# Remodelling a minibinder against a Mesorhizobium NYN domain protein

The target is an NYN domain-containing protein from Mesorhizobium, possibly just one domain of it. The binder is a 72-residue miniprotein with four helices.

Target sequence: MSRIVMYDQIGARKPVQSFVLDWKDGVPCTLRQIITERVLLEHDRLHASRNDAAIETLLYAPNTGPLKKTNPDQAVAAAIEAFSRNAFMVVVGGKQMMALDDVAVISARTDVVFIKLLRLKGG

Starting design: SEDEADEAMIINLAEYLRKTGKSPQMPIAALGYLKHKNPELYKKLKAYLKAEIDGLGFDFDELEREMYEEAQ

Co-folded model of the target and the binder:
Amino acid sequence: MSRIVMYDQIGARKPVQSFVLDWKDGVPCTLRQIITERVLLEHDRLHASRNDAAIETLLYAPNTGPLKKTNPDQAVAAAIEAFSRNAFMVVVGGKQMMALDDVAVISARTDVVFIKLLRLKGG
Amino acid sequence: SEDEADEAMIINLAEYLRKTGKSPQMPIAALGYLKHKNPELYKKLKAYLKAEIDGLGFDFDELEREMYEEAQ
């Protein structure tokens, strides 16, 4: 039994543990799958909450307007697009993953850090 | 080793910034990731990154402040 332990980092601040995902031993994992699973975990947490205003998400980004529950396929597509435009970066087992189809090595415990990159004012 | 991988990550991100001119916050965020993990390596790589980022016409100190102050 392997586990992916997820951490969230906003900008340069200290990472904070957020989710634990069970993973099958010996099964390869792409960055695309890691992002997908993270978005689904956020979606499920949001769906289970009775007070949506108190739930903060990292990668689950509804379209526009107030926080809204969207279907998970749309949320995944939005997160994949956000990664492609460098809105966040992902470090897997101490290695930054650069491409969505890159394969990560999953051990008994693999730490994954999602790092939200802040938008620069004035460019 | 783990130190070699962390160092390579920072160097690769600096090279990406130098080549593309894009995403100066990526190497700074990666540096923040290292700060708690390996303080001695963090100090070495911070000096390197500051020199590289300033040399490209960015303001490392201002960008770093923004990356810490806007986090919640």

Binder helix 1 rests against target Q96, while helix 2 crosses the target's strand residues M89, V91 and V113 and reaches its loop residues L117 and L120. Helix 4 meets the target loops around A12 and L118. Binder Y16 and S23 both hydrogen-bond to target N86.

Every structure and outcome here comes from a model's prediction, not from a laboratory measurement. Each mutant is built from and compared with the template, the best design so far, and its replacements are kept only if it scores above that template.

## 1. S23N and M26L

Binder S23 hydrogen-bonds to target N86, and M26 lies against target N86, M89 and L117. Predicted affinity is far lower. L26 keeps the two hydrophobic partners, but both hydrogen bonds to N86 disappear, including Y16's. Either replacement could be responsible.

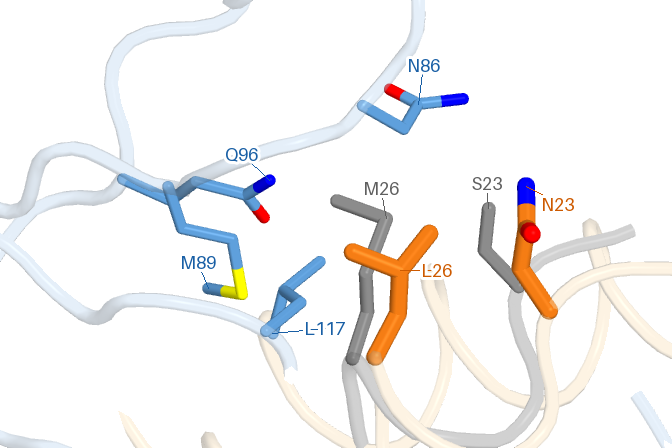
M26L and S23N beside target N86, M89 and L117, with old side chains gray, new ones orange and target residues blue. Only one of the repeated predictions is pictured each time, with dashes for its possible hydrogen bonds; the description keeps to bonds found in a majority of the models.

## 2. Y16F and M26L

This pair removes the hydroxyl from Y16, a partner of target N86, and changes the methionine beside target M89. The mutant scores far below the template, and the model cannot place it reliably. Suspicion falls on M26L, shared with mutant 1: branched leucine may fit less well than flexible methionine.

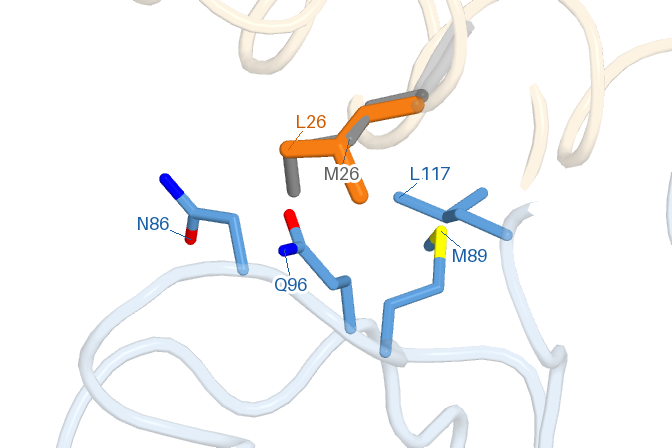
M26L among target N86, M89, Q96 and L117.

## 3. Y16F and E70Q

Y16F, beside target N86, now accompanies neutralization of E70, which grazes target L118, R119 and K121. Predicted binding is reduced. Q70 settles against L118, but F16 finds no lasting partner and binder S23 loses its bond to N86. Those lost bonds may outweigh the new packing here.

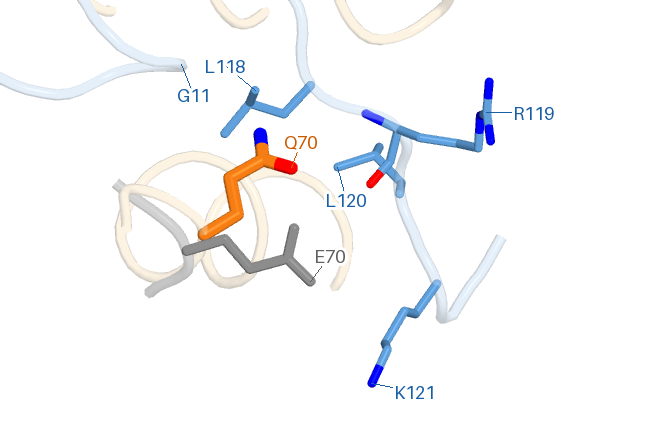
E70Q near target L118, R119, L120 and K121.

## 4. Y16F and S23N

Both hydrogen-bond partners of target N86 change together. The mutant is predicted to bind more weakly. Neither bond survives, although binder M9 gains contact with target V91. The drop is smaller than when either replacement accompanies M26L, suggesting that the leucine is the costliest of the three.

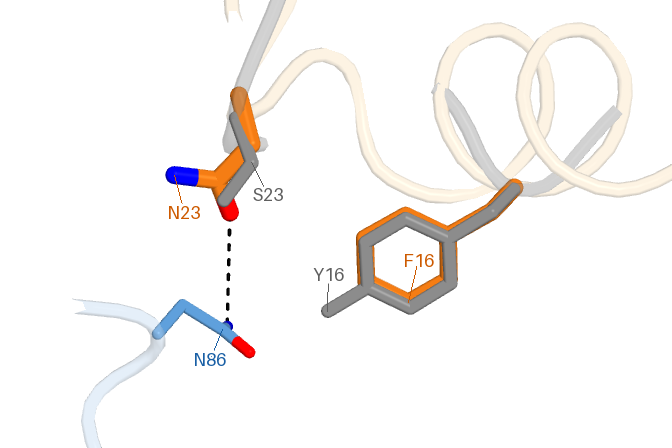
S23N and Y16F with target N86.

## 5. L13H and A29I

Binder L13 leans on target Q96, and A29 makes a backbone hydrogen bond to target Q9. By the model, this mutant is much less likely to bind, and its placement is uncertain. Isoleucine may crowd a close backbone approach, or polar histidine may disturb the packing of helix 1.

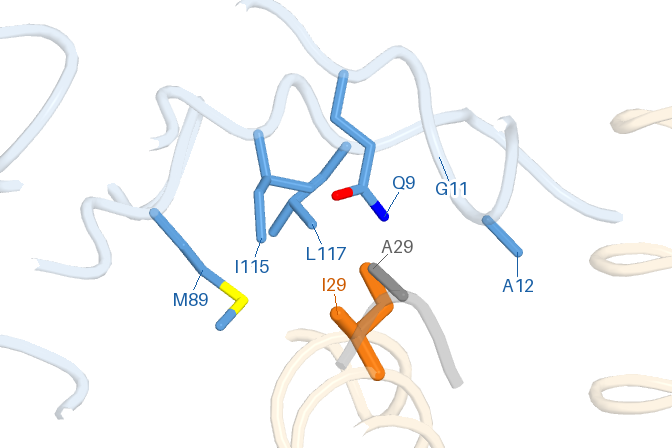
A29I among target Q9, G11, I115 and L117.

## 6. P24W and E70W

Tryptophans replace P24, which has no stable target partner, and E70, at the edge of target L118, R119 and K121. Predicted affinity is lower. W70 spreads over target G11, K116, L117 and L118, but binder Y16 loses target N86 and binder L63 loses target L120. Added bulk may create contacts at the expense of existing ones.

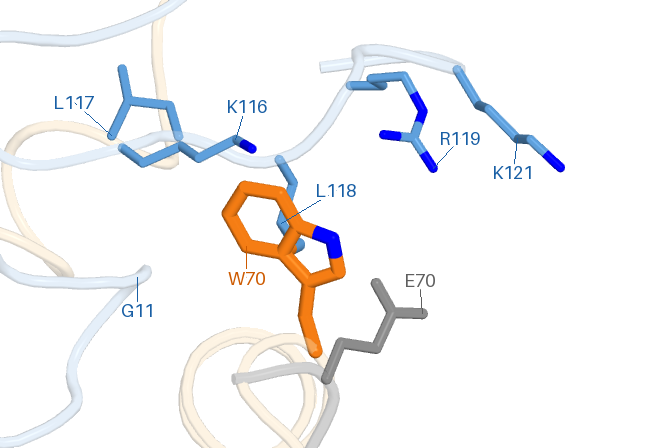
E70W beside target G11, K116, L117 and L118.

## 7. Q25L and Y68N

Binder Q25 rests on target L117 and L120, while Y68 covers target A12 and R13 and bonds to R13 through its backbone. Predicted binding is sharply reduced. L25 only brushes target L117 and L118, and N68 hardly reaches A12 and R13. Loosening the hold on both target loops at once probably explains the loss.

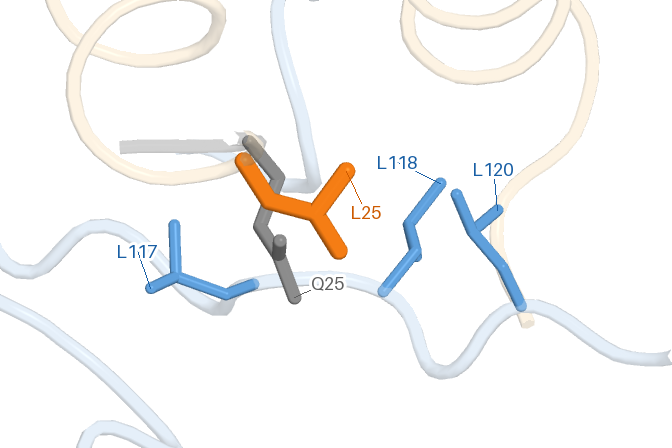
Q25L near target L117, L118 and L120.

## 8. D6L, Q25M and M26G

Binder D6 skims target G94, while Q25 and M26 together cover target N86, M89, L117 and L120. This mutant scores far below the template and yields no dependable arrangement. Glycine is a plausible cause, since it removes a hydrophobic side chain and tends to destabilize helices, but its effect is not isolated.

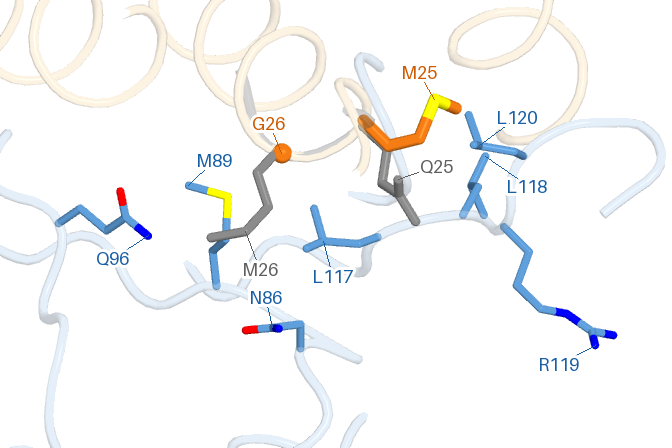
Q25M and M26G with target N86, M89, L117 and L120.

## 9. M26K, M67I and Q72I

Binder M26 faces target M89 and L117; M67 contacts target G11 and L118 and shares a backbone hydrogen bond with target A12; Q72 has no regular partner. Predicted affinity is much lower, with the binder's position unresolved. A charge against hydrophobic residues could be costly, as could beta-branched isoleucine in helix 4.

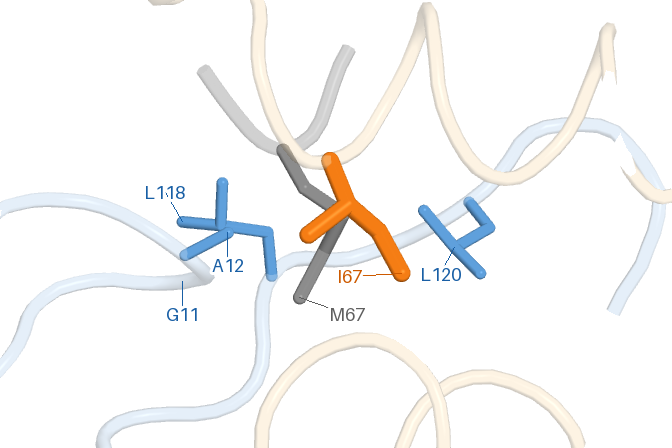
M67I beside target G11, A12, L118 and L120.

## 10. Q25N and G32L

Q25, against target L117 and L120, is shortened, and G32, just within reach of target Q9 and A12, gains a side chain. The mutant is predicted to bind far more weakly. Its contacts are too uncertain to read, but asparagine may fall short of its partners, or leucine may lack room.

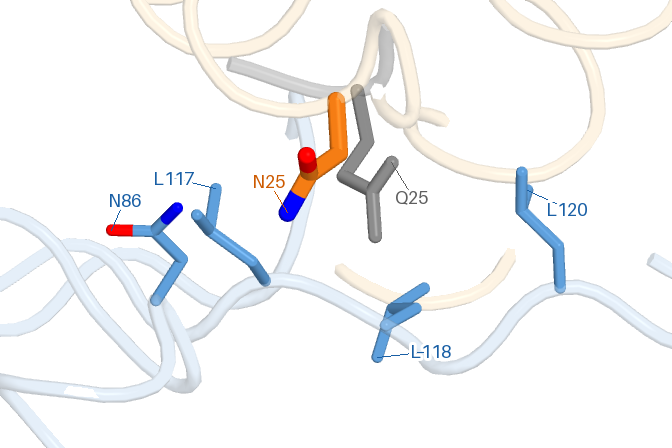
Q25N, overlaid on the template's pose, near target N86, L117, L118 and L120.

## 11. D6Y and E70Q

Both acidic residues make only glancing contacts, D6 with target G94 and E70 with target L118, R119 and K121. The mutant scores below the template. Y6 now rests on G94, binder M9 gains target V91, and Q70 stays peripheral. These contacts do not explain the decline.

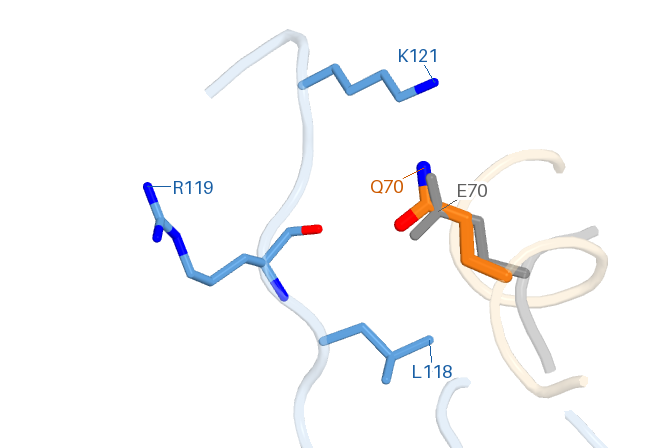
E70Q with target L118, R119 and K121.

## 12. A29K and E70D

Lysine replaces A29, whose backbone bonds to target Q9, and E70 is shortened near target R119. Predicted binding is greatly reduced, and the model settles on no trustworthy complex. Together with mutant 5, this suggests that position 29 has little spare room, although both mutants carry a second replacement.

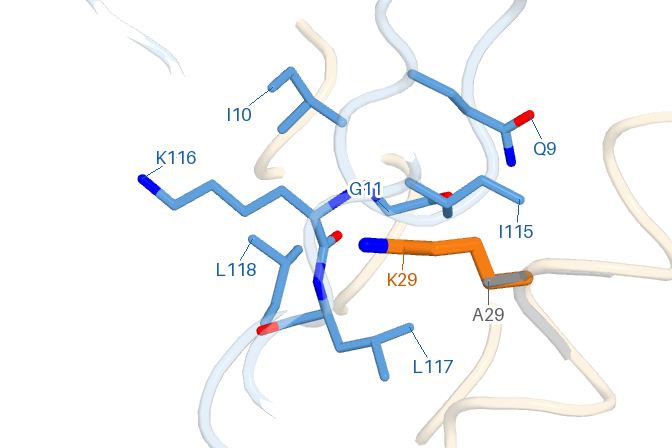
A29K, overlaid on the template's pose, among target Q9, I10, G11 and I115.

## 13. D6H, Y16F and E70Q

D6, lightly touching target G94, changes along with Y16 at target N86 and E70 near target L118. Predicted affinity is higher, and this mutant becomes the template. H6 lies against G94, F16 and Q70 make only faint contacts, and binder K37 forms a salt bridge with target D111.

Only D6H separates this design from mutant 3, so histidine earns the credit in this background. Tyrosine also reaches G94 in mutant 11, so that contact alone is unlikely to be the reason.

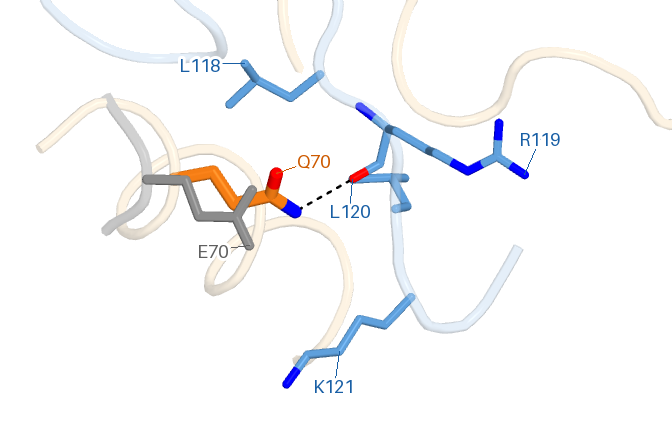
E70Q alongside target L118, R119, L120 and K121.

## 14. L45Y and Y68E

Binder L45, in helix 3, has no consistent target contact, whereas Y68 engages target A12 and R13. The mutant is predicted to bind more tightly, and both replacements are kept. E68 retains A12 but not the hydrogen bond to R13. Binder H36 gains target P15, while binder M26 and A71 lose contacts. Glutamate may suit the positive charge of target R13 and K14, or Y45, still off the interface, may help the fold.

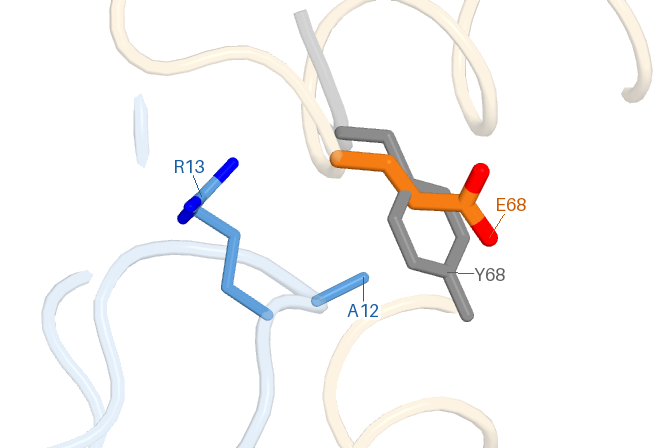
Y68E beside target A12 and R13.

## 15. M26L, P27A and I53L

In this template, M26 sits against target M89, while P27 and I53 have no persistent target partners. Predicted binding is reduced. Yet L26 touches target N86, M89 and L117, so lost contacts are not the explanation. Every mutant containing M26L has fallen, hinting at a preference for methionine's shape, though the other replacements may disturb the fold.

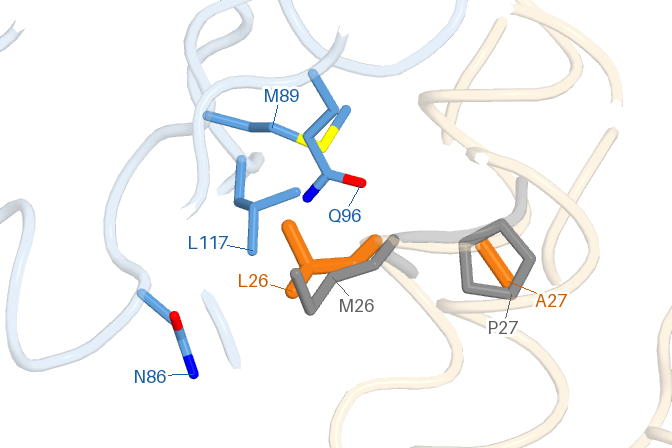
M26L and P27A with target N86, M89, Q96 and L117.

## 16. K22G and S23N

Neither of these binder loop residues now holds a contact with the target. Predicted binding is essentially unchanged, so the template stays. N23 grazes target L117 and L120, and binder Q25 gains a hydrogen bond to the backbone of target L118. The loop seems tolerant once S23 no longer bonds to target N86.

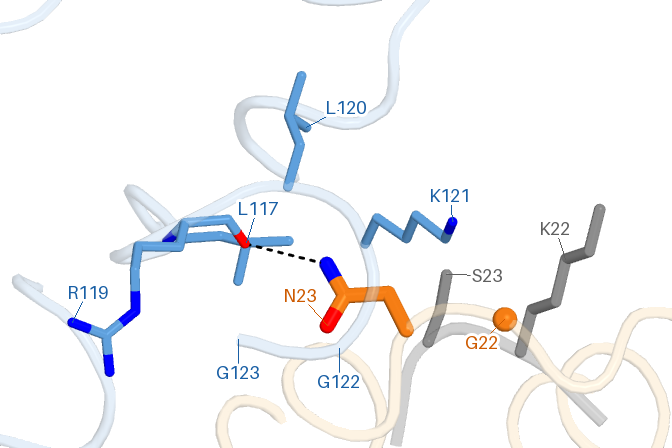
S23N and K22G near target L117, R119, L120 and K121.

## 17. M9F and E66K

Binder M9 lies against target Q96, and E66 in helix 4 lacks a regular partner. Predicted binding is improved, and both replacements enter the template. F9 reaches target M89, V91 and I115 as well as Q96, and binder L13 gains M89. K66 merely brushes target L120 and K121. An aromatic ring covering the hydrophobic face of the strands is the likelier explanation, but the replacements are not tested separately.

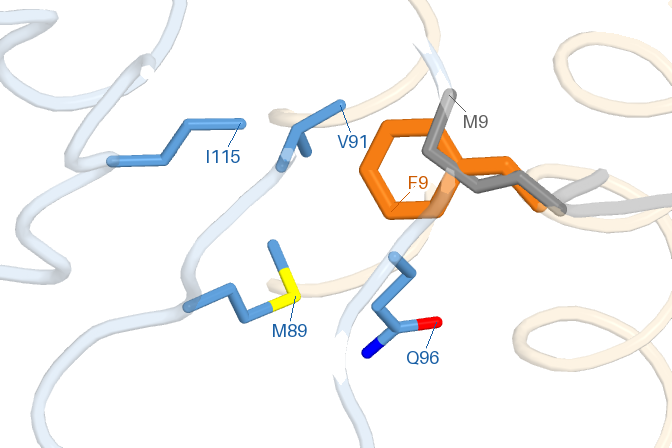
M9F among target M89, V91, Q96 and I115.

## 18. F9W and E68R

F9, covering target M89, V91, Q96 and I115, grows larger, and E68, now only skimming target A12 and R13, reverses charge. Predicted affinity is lower. W9 adds a hydrogen bond to Q96 and R68's backbone bonds to R13, but binder A5, L13 and Y33 lose target K95, M89 and V91, respectively. The larger ring may displace its neighbors, or arginine may be repelled by the basic target loop.

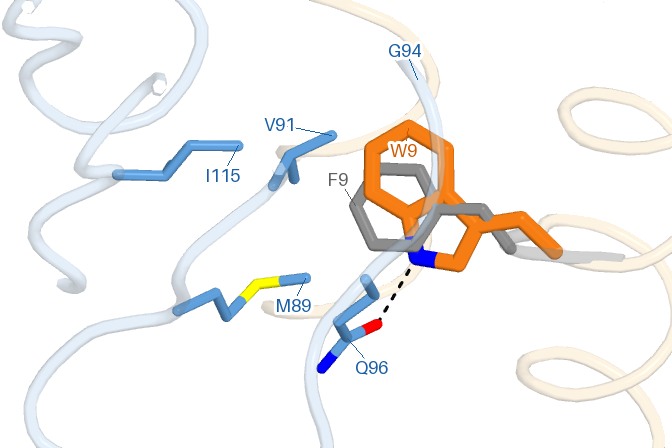
F9W with target M89, V91, G94, Q96 and I115.

## The final design

Mutant 17 is the best overall and scores far above the starting design. It carries D6H, M9F, Y16F, L45Y, E66K, Y68E and E70Q, and its interface is modelled with confidence.

Final sequence: SEDEAHEAFIINLAEFLRKTGKSPQMPIAALGYLKHKNPELYKKYKAYLKAEIDGLGFDFDELERKMEEQAQ

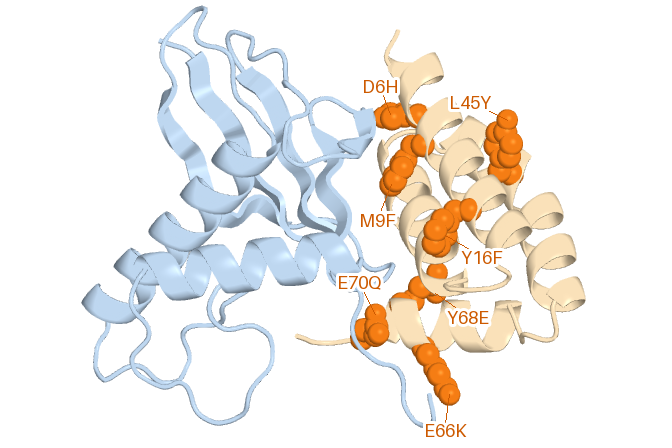
The final complex, with the target pale blue, the binder pale orange and side chains that differ from the start as orange spheres.

## What this target wants from a binder

The predictions favor hydrophobic cover for target M89, V91, V113, I115 and L117, supplied by phenylalanine at binder position 9, leucine at 13, methionine at 26 and tyrosine at 33. They also favor histidine at 6 beside target G94, glutamine at 25 against target L120, and a small alanine at 29, whose backbone bonds to target Q9.

The binder's C-terminal end holds the target loops through hydrogen bonds involving backbone atoms: M67 with target A12, Q70 with target R13 and L118, and Q72 with target T57. Glutamate appears suitable at binder position 68, and the original hydrogen bonds to target N86 are dispensable in the final background.

The predictions disfavor designs that replace binder M26 or Q25, enlarge A29 or G32, or put tryptophan at 9 or 70. Each warning rests on combined replacements, so those that recur, at positions 25, 26 and 29, deserve the most weight.